Biochemist: The target is PurS, a subunit of phosphoribosylformylglycinamidine synthase from Synechococcus sp. TMED19, and the binder is an antibody Fv.

Target: MARFHARVQVQLRPSVLDPAGEATRAAAAGLGVEGLQTLRIGKAVELSLDADSEDLAREQVQLLCARLLANPVTENWTMSLEEQKA

Starting design: VH: EVQLVESGGGLVQPGGSLRLSCAASGFTFSRYAMNWVRQAPGKGLEWVSYISLNSALIYYADSVKGRFTISRDNAKNSLYLQMNSLRAEDTAVYYCARGTAFKVRGVYGESIDYWGQGTLVTVSS VL: DIVMTQSPLSLPVTPGEPASISCRSSQSLEDFFGLNRLDWYLQKPGQSPQLLIYLASKRFSGVPDRFSGSGSGTDFTLKISRVEAEDVGVYYCMQLDEIKTFGQGTRLEIK

Structure prediction before any mutation:
Amino acid sequence: MARFHARVQVQLRPSVLDPAGEATRAAAAGLGVEGLQTLRIGKAVELSLDADSEDLAREQVQLLCARLLANPVTENWTMSLEEQKA
Amino acid sequence: EVQLVESGGGLVQPGGSLRLSCAASGFTFSRYAMNWVRQAPGKGLEWVSYISLNSALIYYADSVKGRFTISRDNAKNSLYLQMNSLRAEDTAVYYCARGTAFKVRGVYGESIDYWGQGTLVTVSS
Amino acid sequence: DIVMTQSPLSLPVTPGEPASISCRSSQSLEDFFGLNRLDWYLQKPGQSPQLLIYLASKRFSGVPDRFSGSGSGTDFTLKISRVEAEDVGVYYCMQLDEIKTFGQGTRLEIK
């Protein structure tokens, strides 16, 4: 049994409208940022879990991403994983 | 050496059922995701289904969703595809294919690295 | 679904000459960390497919260094610096979302 730290990035798929991102992009002109062409907002999730191996930890984090952390219709996700020292 | 051997193909009538098997050897089967990929005669490749190492995640192509069921038995080093309500467009060689993880600076992805020889399924009246 | 479009669909090549195969996706295949999730496969006549390139540019174990992959986002290229007789077959690109899709294939033949 080892402890693993995962970092997950969840983002809207490119074809999905991001109203919050567009509102933020438009507001940037008020701060003097005039050349902002795109802005999209996502979620960053950090977690730790205990598992018997990195392969098992990866499968469990994949399950969380696919079923809980991301809406599979509108969002993509990516993950990284590292073992934590005791 | 990695070996994947499909079996269970044959001739079946439309609306019928067939169960494909894939026997794995030469690697620790329970540590790898598995895929089914098919190829209609004279046509290109079409991905069919995916199953993670402990069956926690299962995906299907839209063309087979609701009709096909992927499963695995890690104690028997075996992958299965139960195919129900078969249609003429399901006629293909079906490949068993191993999914493998790659990691670049901590970031994971998967590829399909090894393929079996395939088993032919013919759906015809 | 992400649509993968290959060109050319047929590629006759003189032995010893270079070959180039294009693959275009309907959506960007680049993830948040800058990795392009695209594989290249070769299916030799009468054989099962085999992996050549993963992550758009990394050669799989045992693949000769005359094969190289490049590109990012929506546009990807597989190059063979000097075609050999054993390189004949159909080349496929595949994108690696949860739902996977292949290109239609490029048949490479020696003329």

How does the antibody sit?

Structural biologist: All structures and outcomes here are computed, not measured. I number each chain sequentially, marking antibody residues HC for heavy chain or LC for light chain.

The Fv covers a helix and the neighboring strands. In CDR-H2, HC S52, HC L53 and HC N54 hydrogen-bond to target E59 on the helix, while HC L57 lies farther along it. In CDR-H3, HC K103 and HC E110 form salt bridges with target E54 and R58, respectively, and the loop's backbone pairs with a strand at target M79 and L81. The light chain meets the strands around target Q9, Q11, W77 and T78.

Biochemist: Predict the consequence of HC Y108R, in CDR-H3, for target engagement.

Structural biologist: Engagement is predicted to weaken, so the starting design stays. The tyrosine rests against target R58 and L81, hydrogen-bonds to target E54 and pairs its backbone with target M79. The mutant cannot be placed reliably, so its contacts are unknown. Plausibly, a flexible positive side chain is a poor substitute for a flat ring beside the target's own arginine.

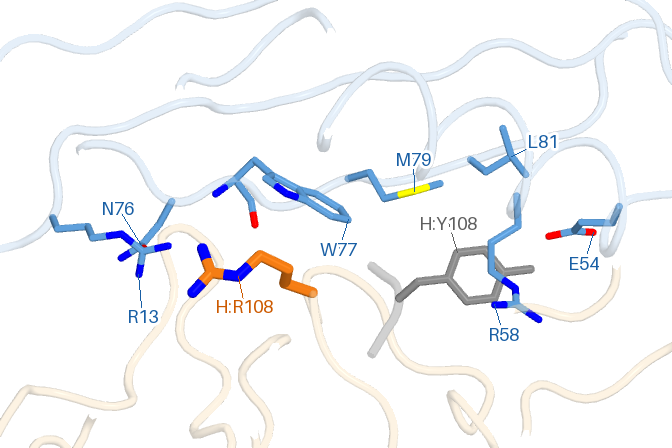
HC Y108R is laid onto the starting pose near target E54, R58, M79 and L81, with the old side chain gray, the new one orange and target residues blue. Throughout, dashed lines are the polar contacts of just the one model drawn; the text counts only contacts that most of the models share.

Biochemist: Where does LC F33G, in CDR-L1, stand relative to the starting design?

Structural biologist: About level in predicted binding, and it is not kept. The phenylalanine lies against target Q9 and T78, whereas glycine makes no lasting contact. Losing the whole ring costs little, which suggests that this patch contributes less than its appearance implies.

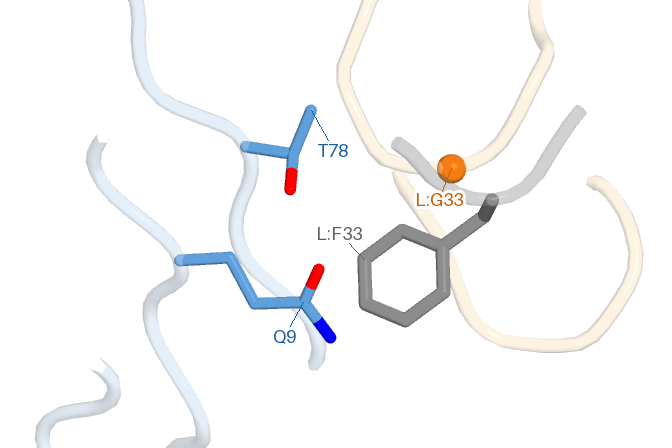
LC F33G is shown beside target Q9 and T78.

Biochemist: How would HC N54T, in CDR-H2, change the interaction?

Structural biologist: It is predicted to strengthen it, and this mutant becomes the best design so far. Like asparagine, threonine hydrogen-bonds to target E59 through both backbone and side chain, but it also packs against that glutamate. Meanwhile, HC L53 and HC A56 stop packing there. The branched threonine may offer a snugger fit while still supplying a donor to the carboxylate.

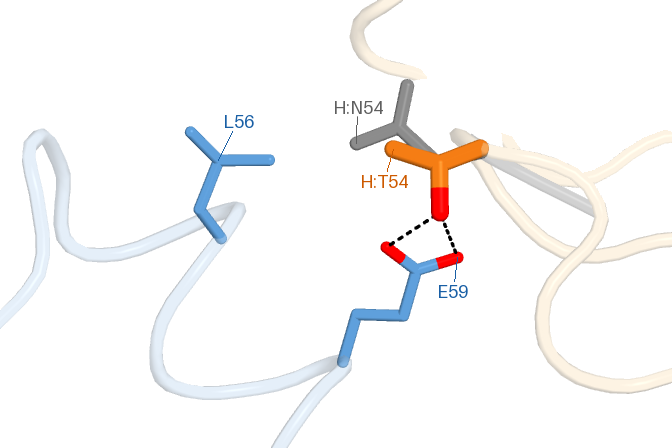
HC N54T is shown beside target L56 and E59.

Biochemist: With that carried forward, assess whether the neighboring mutation HC L53R damages binding.

Structural biologist: It does; predicted binding suffers, so leucine stays. Leucine touches target D55 and hydrogen-bonds through its backbone to target E59. Arginine packs against both and forms a salt bridge with target E59, but the backbone bond disappears. HC A56 gains a backbone bond to target R67, while packing is lost between HC S52 and target E59 and between LC F32 and target Q11. Matching charges apparently does not repay disturbing the existing fit.

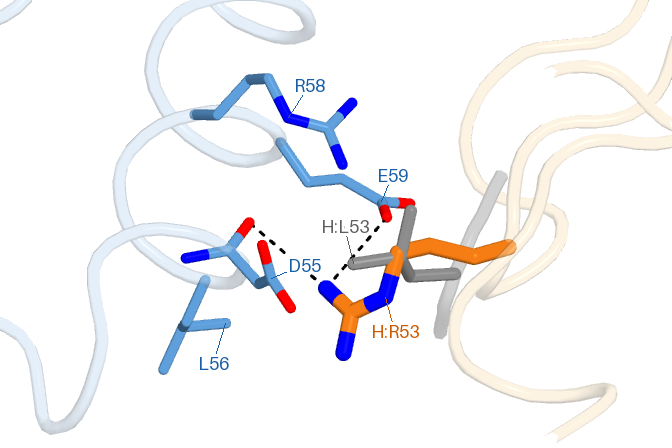
HC L53R is shown with target D55, L56, R58 and E59.

Biochemist: Does HC L57W, also in CDR-H2, undermine what the best design so far does well?

Structural biologist: Yes, predicted binding falls sharply, and the mutation is dropped. Leucine sits against target Q62 and L63 on the helix. With tryptophan, no dependable arrangement of the complex emerges. I suspect the indole is too bulky for this spot, but there are no new contacts to confirm that.

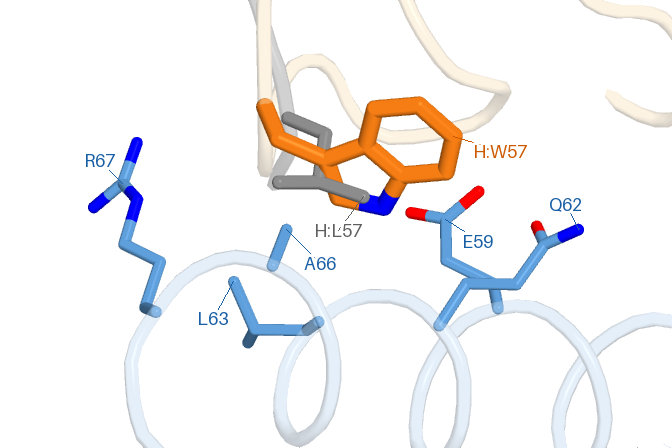
HC L57W is shown with target E59, Q62, L63, A66 and R67.

Biochemist: What do you predict for engagement with HC I112L, in CDR-H3?

Structural biologist: Stronger engagement is expected, making this the best design so far, with HC N54T retained. Neither isoleucine nor leucine holds a contact with the target. Elsewhere in the loop, however, HC K103 gains packing against target E54, and the HC G106 backbone gains a hydrogen bond to target E82. Moving the side chain's branch point may help the loop settle, an indirect effect that I can only infer.

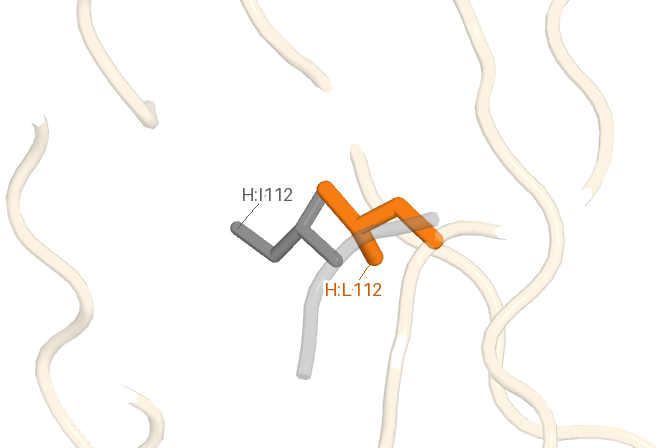
HC I112L is shown with no target residue close enough to draw.

Biochemist: Where does LC L35V, in CDR-L1, stand against that double mutant?

Structural biologist: Roughly level in modelled binding, so it is not adopted. Neither side chain engages the target steadily. The newly gained contacts of HC K103 with target E54 and HC G106 with target E82 vanish without a clear penalty, so they may not fully explain the benefit of HC I112L.

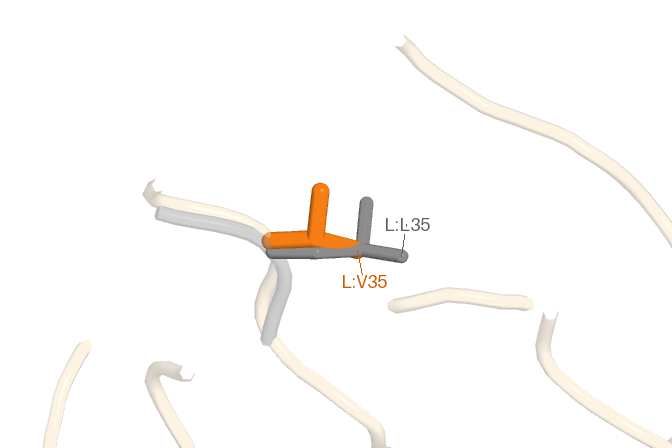
LC L35V is shown with no target residue in drawing range.

Biochemist: How would HC S52Y, in CDR-H2, alter the interaction?

Structural biologist: It is predicted to weaken it greatly, and serine stays. The small serine fits against target E59 and hydrogen-bonds to it. Tyrosine spreads across target R58, E59 and Q62 and bonds to target R58 instead, while HC L53 loses its backbone bond to target E59. The ring probably pushes the loop out of its close grip on the glutamate, despite touching more of the helix.

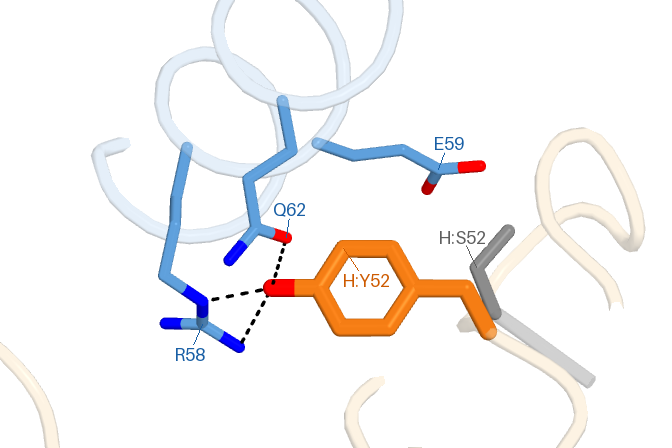
HC S52Y is shown with target R58, E59 and Q62.

Biochemist: Assess whether LC K58N, in CDR-L2, harms binding.

Structural biologist: It doesn't; computed binding is stable, though the mutation is not kept. Neither lysine nor asparagine has a persistent partner on the target. HC A56 regains packing on target E59, while HC K103 loses its packing on target E54 and HC G106 its bond to target E82. The lysine's charge seems dispensable.

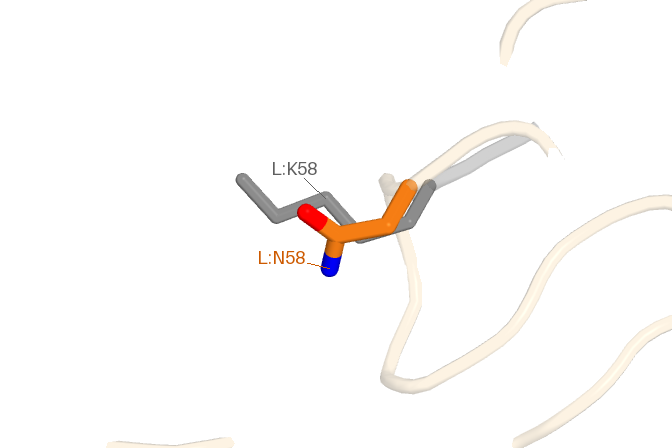
LC K58N is shown with no target residue near enough to include.

Biochemist: Does HC Y108F, in CDR-H3, undermine the best design so far?

Structural biologist: No, it keeps pace in the predictions, without displacing that design. Phenylalanine lacks the hydroxyl and loses the hydrogen bond to target E54, but preserves the packing against target E54, R58 and L81. Taken with the arginine mutant, this suggests that the ring matters more than its hydroxyl.

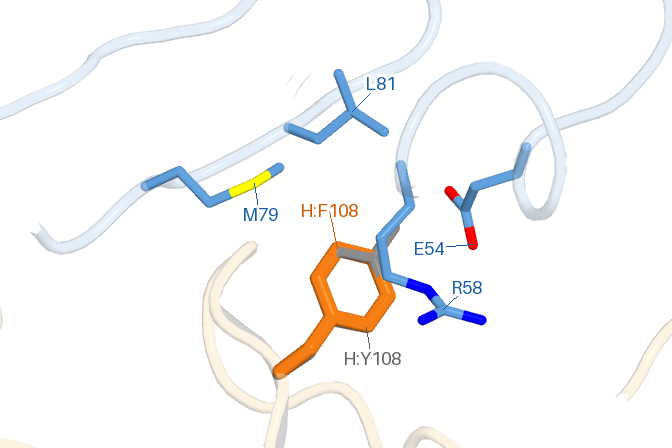
HC Y108F is shown with target E54, R58, M79 and L81.

Biochemist: Predict what LC E30L, in CDR-L1, does to engagement.

Structural biologist: Little change is expected, and glutamate stays. Neither residue makes sustained contact with the target, which may be why exchanging a negative charge for a hydrophobic group matters so little.

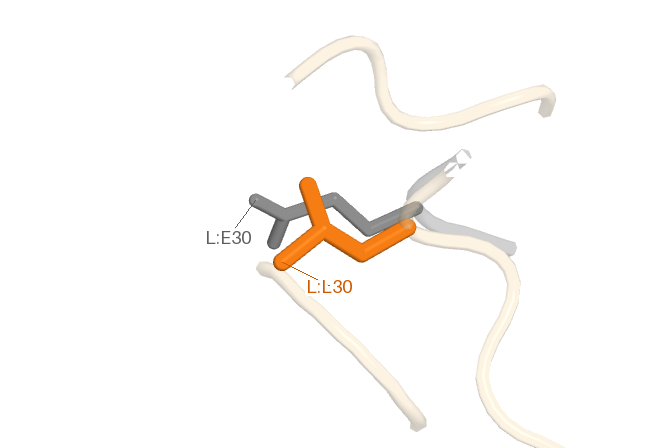
LC E30L is shown with no target residue close enough to appear.

Biochemist: Where does HC G106I, in CDR-H3, stand relative to the best design so far?

Structural biologist: Far behind in predicted binding, so glycine remains. Its backbone hydrogen-bonds to the backbone of target L81 and to target E82. Isoleucine keeps the former bond and adds packing against target S80 and E82, but loses the latter. HC K103 also loses its salt bridge with target E82 and its packing on target E54. Glycine may permit a loop shape or close approach that a branched side chain hinders.

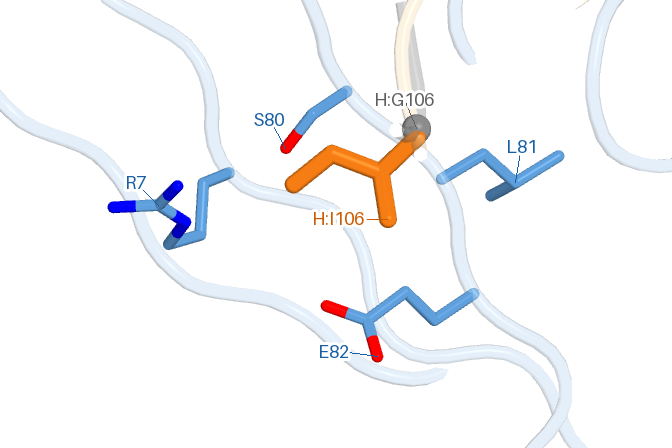
HC G106I is shown with target R7, S80, L81 and E82.

Biochemist: How would HC L53T, in CDR-H2, change the interaction?

Structural biologist: The modelled interaction is much weaker, and the mutant is set aside. Threonine keeps the backbone bond to target E59 and adds a side-chain bond to it, and HC A56 gains contact with target L63. But leucine's packing against target D55 is gone. The shorter, polar side chain seems to give up useful coverage that an extra hydrogen bond cannot replace.

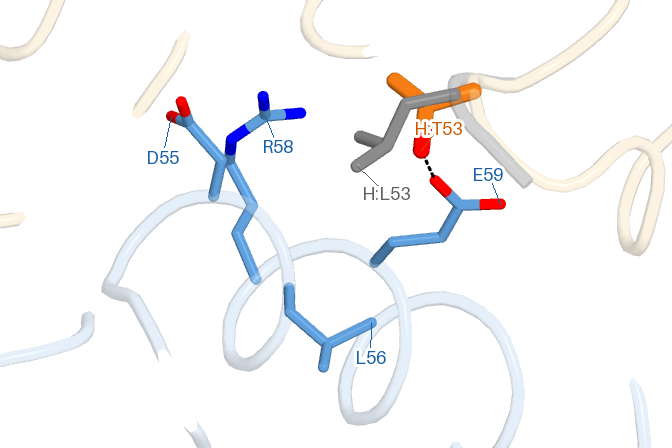
HC L53T is shown with target D55, L56, R58 and E59.

Biochemist: Assess whether HC Y59L, in CDR-H2, damages binding.

Structural biologist: It does; binding is predicted to suffer, so tyrosine stays. Tyrosine only grazes target A66, and leucine just brushes target R67. HC I58 gains a backbone bond to target R67, while HC G106 loses its bond to target E82. These small shifts do not clearly explain the decline.

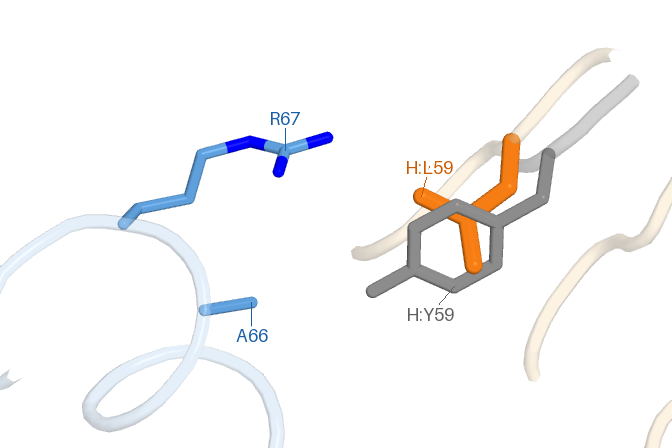
HC Y59L is shown beside target A66 and R67.

Biochemist: Does LC E98P, in CDR-L3, undermine the existing interaction?

Structural biologist: No, predicted binding keeps pace, but the mutation is not carried forward. Glutamate lies against target W77 and hydrogen-bonds to it, while proline has no stable contact. That bond may be worth little because water can satisfy the same groups.

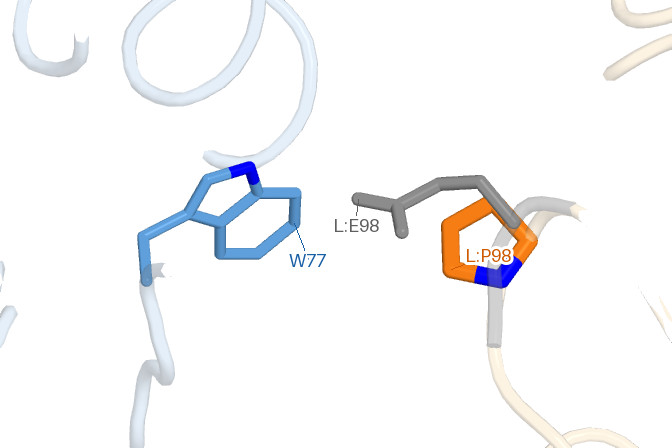
LC E98P is shown beside target W77.

Biochemist: Predict the consequence of HC L53F, in CDR-H2, for engagement.

Structural biologist: Weaker engagement is expected, so leucine is retained. Phenylalanine still touches target D55 and extends to target L56 and E59, but loses the backbone bond to target E59. HC T54 also loses its backbone bond to that glutamate, and HC S52 stops packing against it. As with arginine, extra bulk appears to disturb the loop's hold.

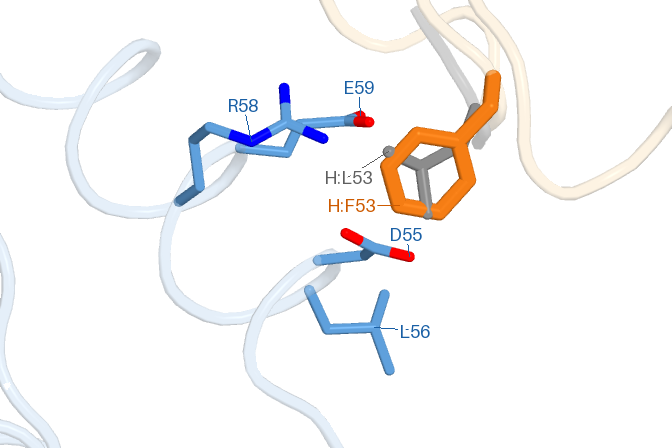
HC L53F is shown with target D55, L56, R58 and E59.

Biochemist: Which design comes out best overall?

Structural biologist: HC N54T+I112L, which is predicted to bind far better than the starting design. Confidence in its modelled interface is moderate.

Its sequence is: VH: EVQLVESGGGLVQPGGSLRLSCAASGFTFSRYAMNWVRQAPGKGLEWVSYISLTSALIYYADSVKGRFTISRDNAKNSLYLQMNSLRAEDTAVYYCARGTAFKVRGVYGESLDYWGQGTLVTVSS VL: DIVMTQSPLSLPVTPGEPASISCRSSQSLEDFFGLNRLDWYLQKPGQSPQLLIYLASKRFSGVPDRFSGSGSGTDFTLKISRVEAEDVGVYYCMQLDEIKTFGQGTRLEIK

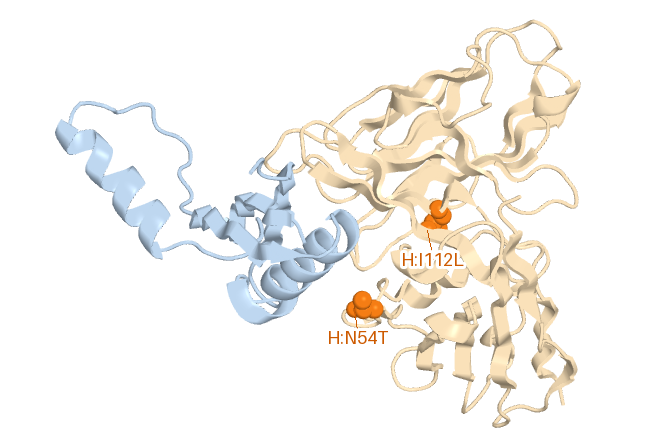
The whole final complex is shown with the target pale blue, the binder pale orange and the HC N54T+I112L side chains as orange spheres.

Biochemist: So what does this target want from a binder?

Structural biologist: The predictions favor a close heavy-chain fit around target E59, with small hydroxyl-bearing residues at HC S52 and HC T54. They favor medium-sized aliphatic side chains along the helix, with HC L53 against target D55 and HC L57 against target Q62 and L63. HC Y59 is preferred over leucine, for unclear reasons.

In CDR-H3, they favor glycine at HC 106 beside the target strand, an aromatic ring at HC 108 against target R58 and L81, and leucine at HC 112, away from direct contact. HC K103 pairs with target E54 and E82, and HC E110 with target R58, though no mutant tests those charges directly. The light-chain positions tried tolerate their mutations without clear gain.

They argue against bulky replacements at HC 52, HC 53, HC 57 and HC 106, threonine at HC 53, and arginine at HC 108. Above all, they disfavor adding contacts at the expense of the existing fit around target E59 or along the target strand.